Client: The target is the SCP2 sterol-binding domain-containing protein from Clostridia.

Target sequence: MTYEQVVAKVKAKFADADASSIEGTQAIQINLEGKNVEGIFYIEAKDGKVNVEPYDYHDNWATVTIAPTNLLKILDGKLDPAAAYAADKVVINGSADAVMRILKLAK

Starting antibody Fv: VH: QVQLVQSGPEVKKPGASVKVSCKASGYTFTNSLISWVRQAPGQGLEWLGWINPYNGRTNYAQKFQGRVTMTTDTSTSTASMELRSLRSDDTAVYYCARRRGFYDGTPGAGPGGRLDPWGQGTLVTVSS VL: DIQMTQSPVSLSASVGDRVTITCRASQSVEENLNWYQQKPGRAPKLLIYYADSLQTGGPSRFSGRGSETEFSLTISSLQPEDFATYYCQQWYESPITFGQGTKLEIK

A model of the two together, with the target as the first chain:
């Protein structure tokens, strides 16, 4: 699975997400760290919508470093994000609460 | 050149504490986890835990929970590990190691990765 | 905790021999397995990461294989400088754990 395929799967998970509960603009930076899959993208909750784009984010609330397999398991509901954090399957620099709020928007 | 340079050997009595330091250079200190691993004489490798210098978050192996404290000082790029209530079976070489991502361009501390480089090790001897 | 079991515990071989060391995990670790080489009196040194990827600057005679629970390290043509103890290490979840080591002696 390529970086582009991972980003496409993540975009699909947020395509119909409703971010109306998110106050203002909140974003997290995702740093993918997997076998032959590395790269960055952001997940931004803004104006009731979620944007996923393969770029740096300047004012992100958190930076999340995670393997692609664990990210997709979380977004698929197959891995609880709090459990993943406790087991060191994800490293969060910044607001862990923002990470949980934004990831829970996935459908 | 990335380097981890550890403090010198220690001799302690049972019940005392020891603090081993590890000074990092050659990379952005807050971008990688620091792991601590020990090796008793003639034995294998045992992980004690890690610390994230960015935010001070730690994760300790269950065996050491309650006896170990890991800290960092970002102004000096130094990680420290303190082991309390020492016993004779705590005699070991203690290593710090950088836990980093798998690619040169991968920034920041990550959950996966490799221990590279390792410090030179610090012998801690606990004897009556 | 995930237990890592190496086999054999020790072996002797001649220069030029092909040597294989195995590592078994008590549960799946996907491909999240590294190999380290440790020479006497020295710190361990990373040799193989992600089951089969050779660390930059490592000798090409070293190769790794495996996934899930079964892994191996192969030295295709043993050299005198390969006298060392070899450790596998999983990083699939905390606590990270090492195999007990395989001591390789050169005849």
């Amino acid at each position: 699975m390529t970086y582009e395929q991972v980003v496409a799967k993540v975009k699909a998970k947020f395509a119909d997400a409703d971010a109306s509960s998110i106050e203002g603009t909140q974003a997290i930076q995702i740093n993918l760290e997997g076998k032959n899959v590395e790269g960055i993208f952001y997940i931004e909750a803004k104006d009731g919508k979620v944007n996923v784009e393969p770029y740096d984010y300047h004012d992100n609330w958190a930076t999340v470093t995670i393997a692609p397999t664990n990210l997709l398991k979380i977004l698929d509901g197959k891995l609880d994000p709090a459990a993943a954090y406790a087991a060191d399957k994800v490293v969060i620099n910044g607001s862990a609460d923002a990470v949980m709020r934004i990831l829970k928007l996935a459908k | 050149q990335v380097q981890l340079v550890q403090s010198g050997p220690e001799v302690k009595k049972p019940g005392a504490s020891v603090k081993v330091s590890c000074k990092a250079s050659g990379y952005t200190f807050t971008n990688s986890l620091i792991s601590w691993v020990r090796q008793a004489p003639g034995q294998g490798l045992e992980w004690l835990g890690w610390i994230n210098p960015y935010n001070g978050r730690t994760n300790y192996a269950q065996k050491f929970q309650g006896r170990v404290t890991m800290t960092t000082d970002t102004s000096t790029s130094t990680a420290s590990m303190e082991l309390r209530s020492l016993r004779s079976d705590d005699t070991a070489v203690y290593y710090c190691a950088r836990r980093r991502g798998f690619y040169d361009g991968t920034p920041g501390a990550g959950p996966g990765g490799r221990l590279d480089p390792w410090g030179q090790g610090t012998l801690v001897t606990v004897s009556s | 905790d995930i237990q890592m079991t190496q086999s054999p515990v020790s072996l002797s071989a001649s220069v030029g021999d092909r040597v294989t060391i195995t590592c078994r995990a008590s549960q799946s670790v996907e491909e999240n397995l590294n190999w380290y080489q440790q020479k006497p009196g020295r710190a361990p040194k990373l040799l193989i990461y992600y089951a089969d990827s050779l660390q930059t600057g490592g000798p090409s005679r070293f190769s790794g294989r495996g996934s899930e629970t079964e892994f191996s390290l192969t030295i295709s043509s043993l050299q005198p400088e390969d006298f060392a103890t070899y450790y596998c290490q999983q990083w699939y979840e905390s606590p990270i754990t090492f195999g007990q080591g395989t001591k390789l002696e050169i005849k």

Consultant: All structures and outcomes here come from computation, not from experiment.

Client: Numbering each chain sequentially, what happens with VH P111G plus VL S53A?

Consultant: VH Pro111 rests against the target's Thr65, Lys89, Val90 and Val91, while VL Ser53 grazes Lys35; residues I give without VH or VL are the target's. The mutant is computed to be neutral, so the starting design remains the template. VL Ala53 makes no lasting contact, but the pose shifts, the VH Gly111 backbone hydrogen-bonds to Glu38, and VH Arg99 pairs with Glu33. These polar contacts may offset the lost packing.

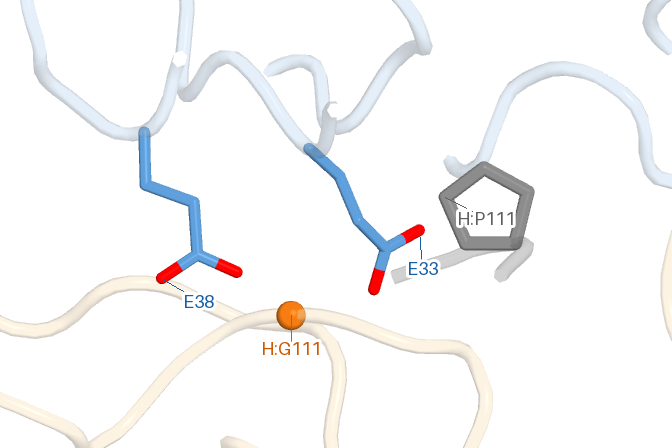
VH P111G near the target's Glu33 and Glu38, with the old binder overlaid on the new pose (old side chain gray, new orange, target blue). Dashes in these pictures mark polar contacts in a single prediction; the description keeps to bonds found in a majority of the models.

Client: And VH Y103E with VL Y92R?

Consultant: VH Tyr103 hydrogen-bonds to the backbone of Gly34 and Asn36 and lies against Glu38; VL Tyr92 brushes Lys73 and Lys89. The calculation disfavors this pair. The pose moves, VH Glu103 finds no stable partner, and VL Arg92 sits near Lys73. Each mutation puts a charge near a like-charged part of the target, so either could be responsible.

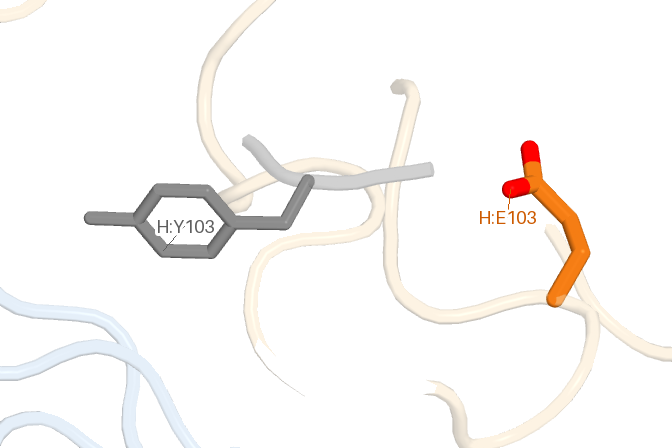
VH Y103E, with the old binder overlaid on the new pose and no target residue close enough to draw.

Client: What about VH Y103N alone?

Consultant: It replaces the same tyrosine beside Gly34, Asn36 and Glu38, and is predicted to leave binding about unchanged. We keep the template. In a shifted pose, VH Asn103 only skims the target, but VH Phe102 settles onto Thr65 and Val91, perhaps compensating.

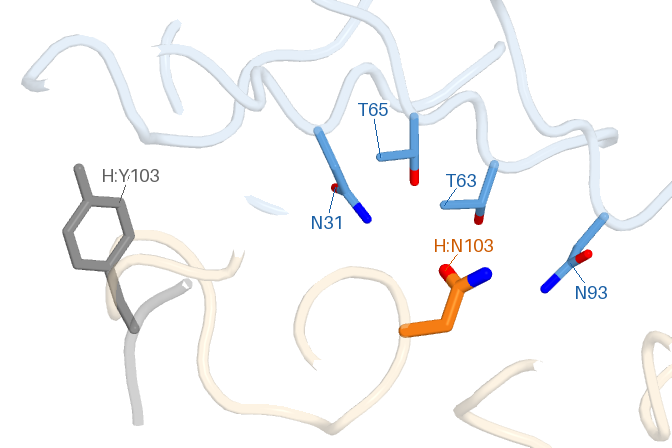
VH Y103N near the target's Asn31, Thr63, Thr65 and Asn93, with the old binder overlaid on the new pose.

Client: How does VL Y92R fare with VL S94G?

Consultant: VL Tyr92 has only its light contacts with the lysines, whereas VL Ser94 hydrogen-bonds to Ala87 and Asp88 and packs against the latter. The combination is computed to be unfavorable. VL Arg92 bonds to Thr69 and Asn70 but again approaches Lys73, and VL Gly94 keeps only the backbone bond to Ala87. Repulsion, losing Asp88, or both may explain it.

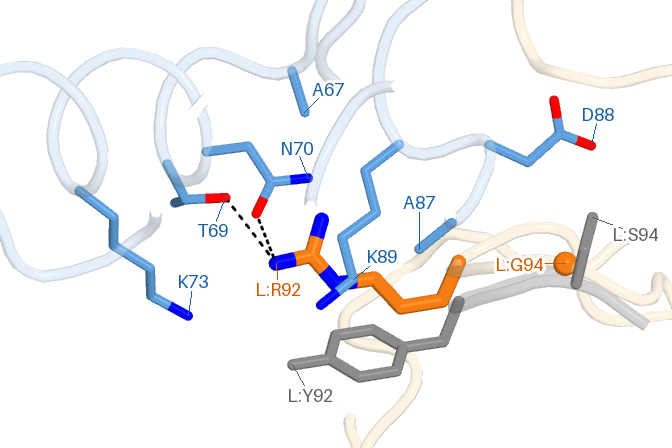
VL Y92R and S94G, with target residues including Thr69, Asn70, Lys73, Ala87 and Asp88.

Client: What comes of VH R57K with VL I96F?

Consultant: VH Arg57 leans on Tyr85 and hydrogen-bonds to its backbone; VL Ile96 has no consistent contact. The calculation has no real preference, so the template stands. VH Lys57 keeps the packing without the bond, while VL Phe96 reaches Asp88, possibly an even trade.

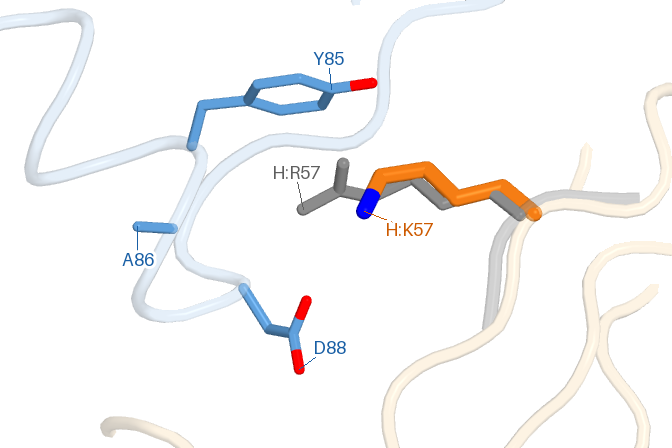
VH R57K beside the target's Tyr85, Ala86 and Asp88.

Client: And VH N52L together with VH R100P?

Consultant: VH Asn52 hydrogen-bonds to Asn93, and VH Arg100 lightly touches Glu33. This mutant is predicted to weaken binding greatly. No reliable binding arrangement emerges, so contacts cannot explain it. Leucine's side chain cannot hydrogen-bond, and proline might distort CDR-H3, but those are guesses.

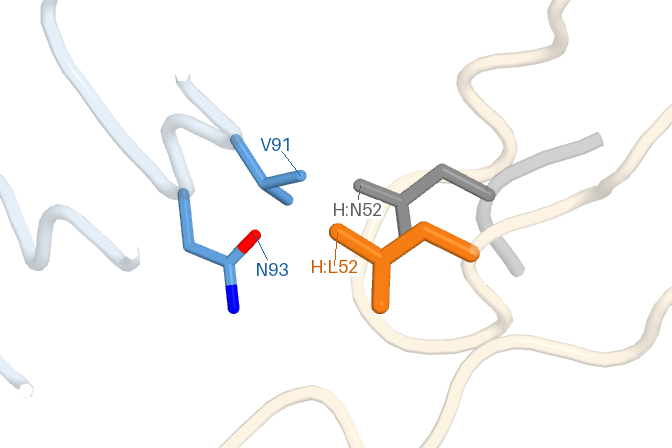
VH N52L with the target's Val91 and Asn93.

Client: What does VH G108P do?

Consultant: VH Gly108, in CDR-H3, has no persistent contact. The mutation is computed to be favorable and enters the template. VH Pro108 packs against Thr63, Val91 and Asn93, and its backbone bonds to Thr65; VH Phe102 and VH Tyr103 also gain contacts with Glu33. The ring probably covers exposed strand surface while stiffening a glycine-rich loop.

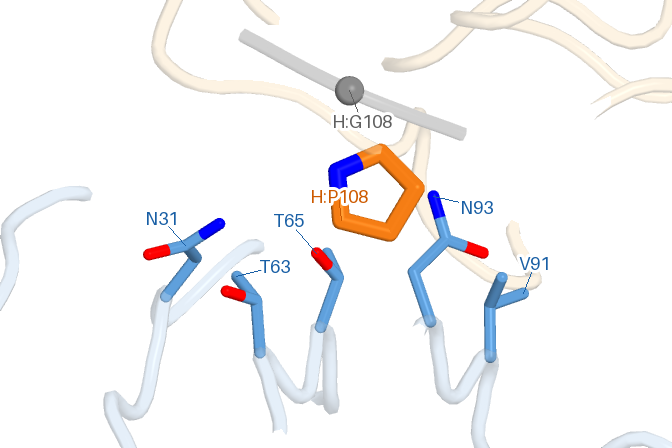
VH G108P with the target's Asn31, Thr63, Thr65, Val91 and Asn93.

Client: And next door, VH P107N?

Consultant: The VH Pro107 backbone hydrogen-bonds to Asn31. Replacing it is disfavored by the calculation. VH Asn107 loses that hold, and VH Tyr103 loses its bonds to the backbone of Gly34, Asn36 and Val37. In this setting, the proline seems to help position the loop.

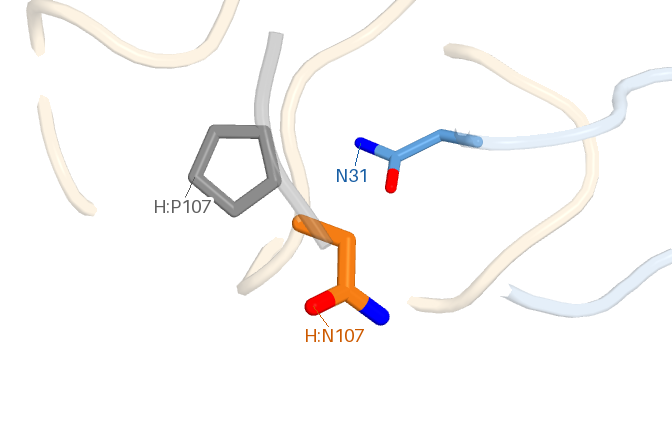
VH P107N beside the target's Asn31.

Client: How about VH P108G with VL E31D?

Consultant: VH Pro108 covers Thr63, Val91 and Asn93, and VL Glu31 forms a salt bridge with Lys35. Together the mutations are predicted to weaken binding. Both new residues merely graze the target. Reverting to glycine presumably gives back the earlier gain, and aspartate may be too short for the bridge.

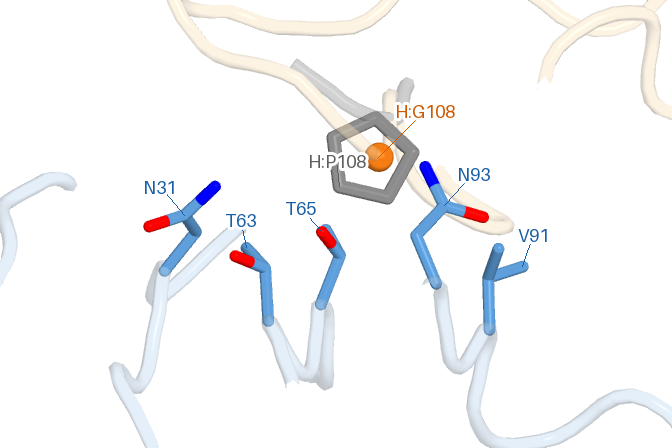
VH P108G with the target's Asn31, Thr63, Thr65, Val91 and Asn93.

Client: What is the prediction for VH A109L?

Consultant: VH Ala109 makes only glancing contact with Thr65 and Val91. Leucine is computed to be unfavorable here. It touches them no more closely, and VH Gly110 loses its backbone bond to Glu33, suggesting that the bulk disturbs the loop without adding packing.

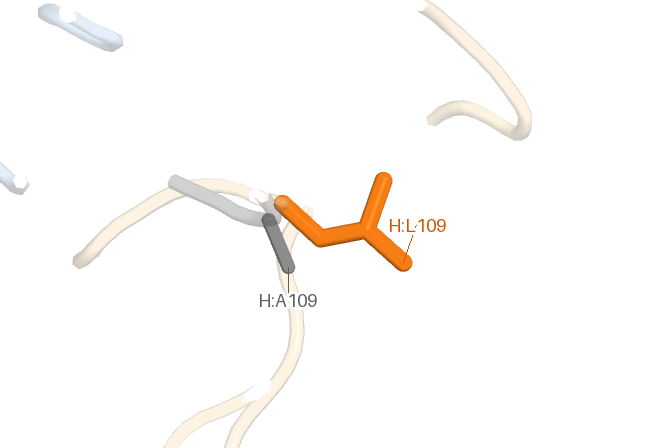
VH A109L, with no target residue near enough to draw.

Client: Suppose VH L33F is combined with VH P107N?

Consultant: VH Leu33, in CDR-H1, just reaches Val91, and VH Pro107 has its backbone bond to Asn31. The calculation favors this mutant, and both mutations join the template. VH Phe33 packs against Val91, and this time VH Asn107 keeps the Asn31 bond. Since VH P107N alone is disfavored, the phenylalanine appears to make the difference, probably through fuller hydrophobic contact, though it is not assessed by itself.

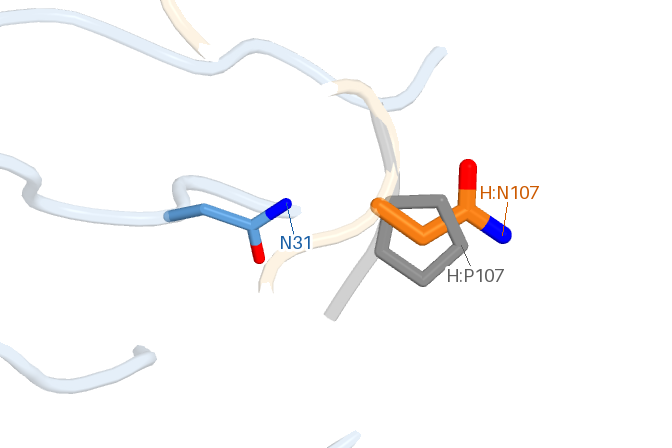
VH P107N next to the target's Asn31.

Client: What about VH G110I with VL S94K?

Consultant: VH Gly110 bonds through its backbone to Glu33, and VL Ser94 holds Ala87 and Asp88. The pair is computed to be strongly unfavorable. VH Ile110 keeps its bond and adds packing on Thr65 and Val91, but VL Lys94 loses its contacts and VH Asn52 releases Asn93. Lysine may be too long for the serine's site, or isoleucine may strain the loop.

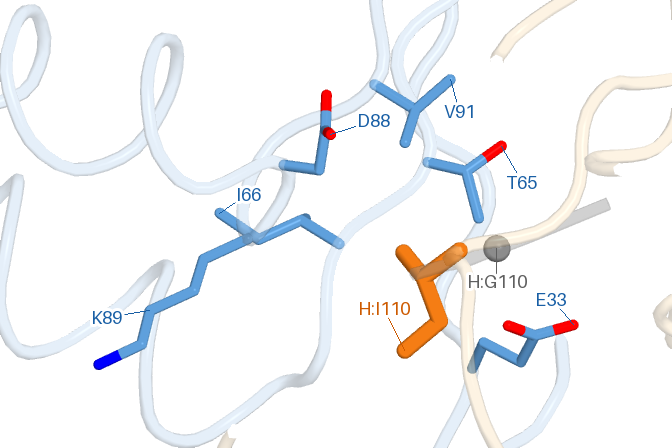
VH G110I among target residues including Glu33, Thr65 and Val91.

Client: And VH F33I plus VH Y103I?

Consultant: VH Phe33 sits on Val91, while VH Tyr103 packs along Glu33, Val37 and Glu38 and bonds to the neighboring backbone. Binding is predicted to weaken. VH Ile33 loses Val91, and VH Ile103 retains only Glu33 and Glu38. Isoleucine probably lacks the rings' reach, though the two effects cannot be separated.

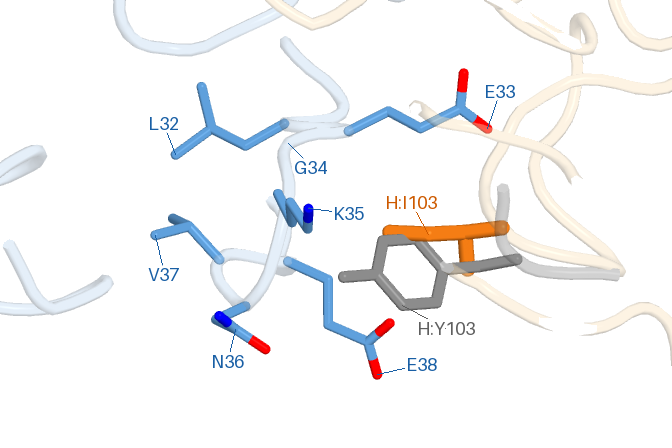
VH Y103I along the target's Leu32 through Glu38.

Client: How do VH F102L and VL D52N compare with the template?

Consultant: VH Phe102 packs against Glu33 and bonds to it through its backbone; VL Asp52 forms a salt bridge with Lys35. This mutant is predicted to strengthen binding and becomes the template. VH Leu102 keeps both Glu33 contacts and adds Gly34, while VL Asn52 hydrogen-bonds to Lys35. Leucine may fit more snugly, and a neutral partner may suffice because VL Glu31 already pairs with that lysine. Neither mutation can be credited alone.

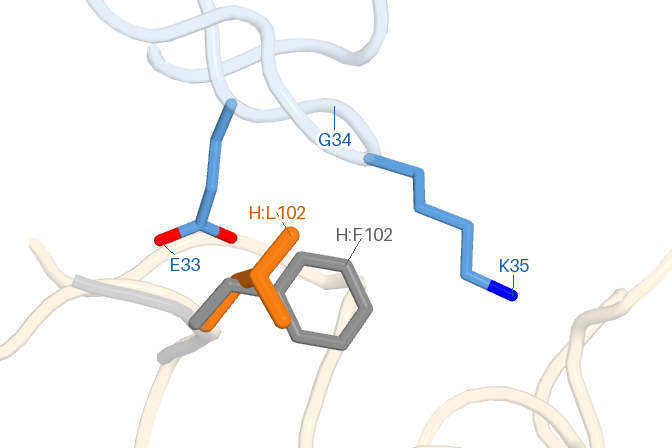
VH F102L with the target's Glu33, Gly34 and Lys35.

Client: What happens with VH G110T and VL S53N?

Consultant: VH Gly110 has its backbone bond to Glu33, and VL Ser53 hardly meets Lys35. The calculation heavily disfavors the pair. VH Thr110 still bonds to Glu33 and VL Asn53 remains peripheral, so the contacts offer little explanation. Threonine, branched like isoleucine, may resist a backbone shape that glycine allows, but neither is assessed alone.

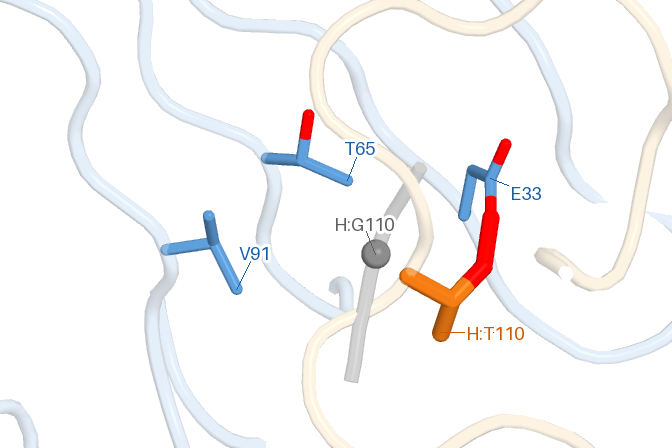
VH G110T near the target's Glu33, Thr65 and Val91.

Client: And VH Y103F?

Consultant: VH Tyr103 packs along Glu33, Val37 and Glu38 and bonds to the backbone of Gly34, Asn36 and Val37. Removing its hydroxyl is computed to be essentially neutral, leaving the template unchanged. VH Phe103 loses those bonds but keeps the packing and gains a backbone bond to Glu33, so the hydroxyl looks dispensable.

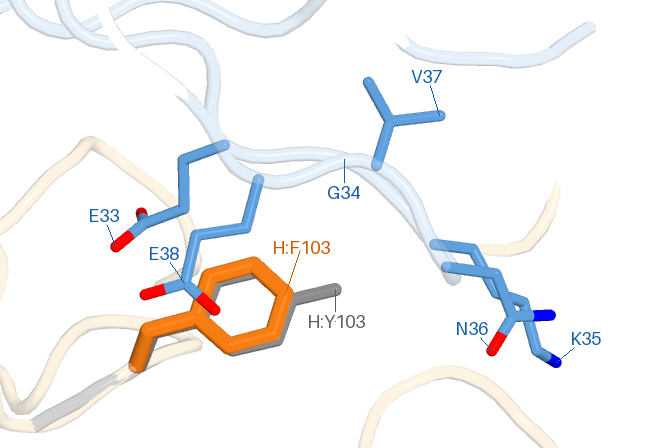
VH Y103F along the target's Glu33 through Glu38.

Client: Which design is best overall?

Consultant: The one carrying VH L33F, F102L, P107N and G108P with VL D52N. It is predicted to bind much more strongly than the starting antibody, with a confidently modelled interface.

Its sequence is: VH: QVQLVQSGPEVKKPGASVKVSCKASGYTFTNSFISWVRQAPGQGLEWLGWINPYNGRTNYAQKFQGRVTMTTDTSTSTASMELRSLRSDDTAVYYCARRRGLYDGTNPAGPGGRLDPWGQGTLVTVSS VL: DIQMTQSPVSLSASVGDRVTITCRASQSVEENLNWYQQKPGRAPKLLIYYANSLQTGGPSRFSGRGSETEFSLTISSLQPEDFATYYCQQWYESPITFGQGTKLEIK

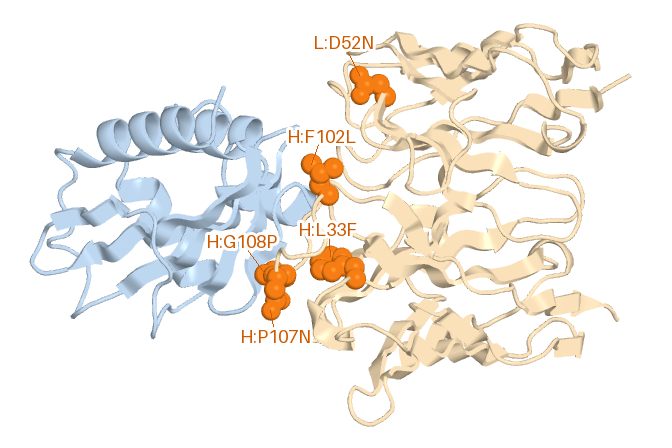
The whole final complex, with the target pale blue, the binder pale orange and side chains that differ from the start as orange spheres.

Client: So what does this target want from a binder?

Consultant: The predictions favor nonpolar rings on the strand surface around Val91: proline at VH 108 and phenylalanine at VH 33. Along Glu33 to Glu38, they favor leucine at VH 102, in company with asparagine at VL 52, and accept either tyrosine or phenylalanine at VH 103.

The best model also keeps a polar network. VH Trp50, Arg57 and Asn59 and VL Ser94 surround Asp88, VH Asn52 bonds to Asn93, and glutamates at VL 30, 31 and 93 pair with Lys73, Lys35 and Lys89, respectively.

The calculations argue against leucine at VH 109, and against asparagine at VH 107 without VH Phe33. On evidence from paired mutations only, they also discourage arginine at VL 92, glutamate at VH 103, and replacing VH Asn52, VH Arg100, VH Gly110 or VL Ser94.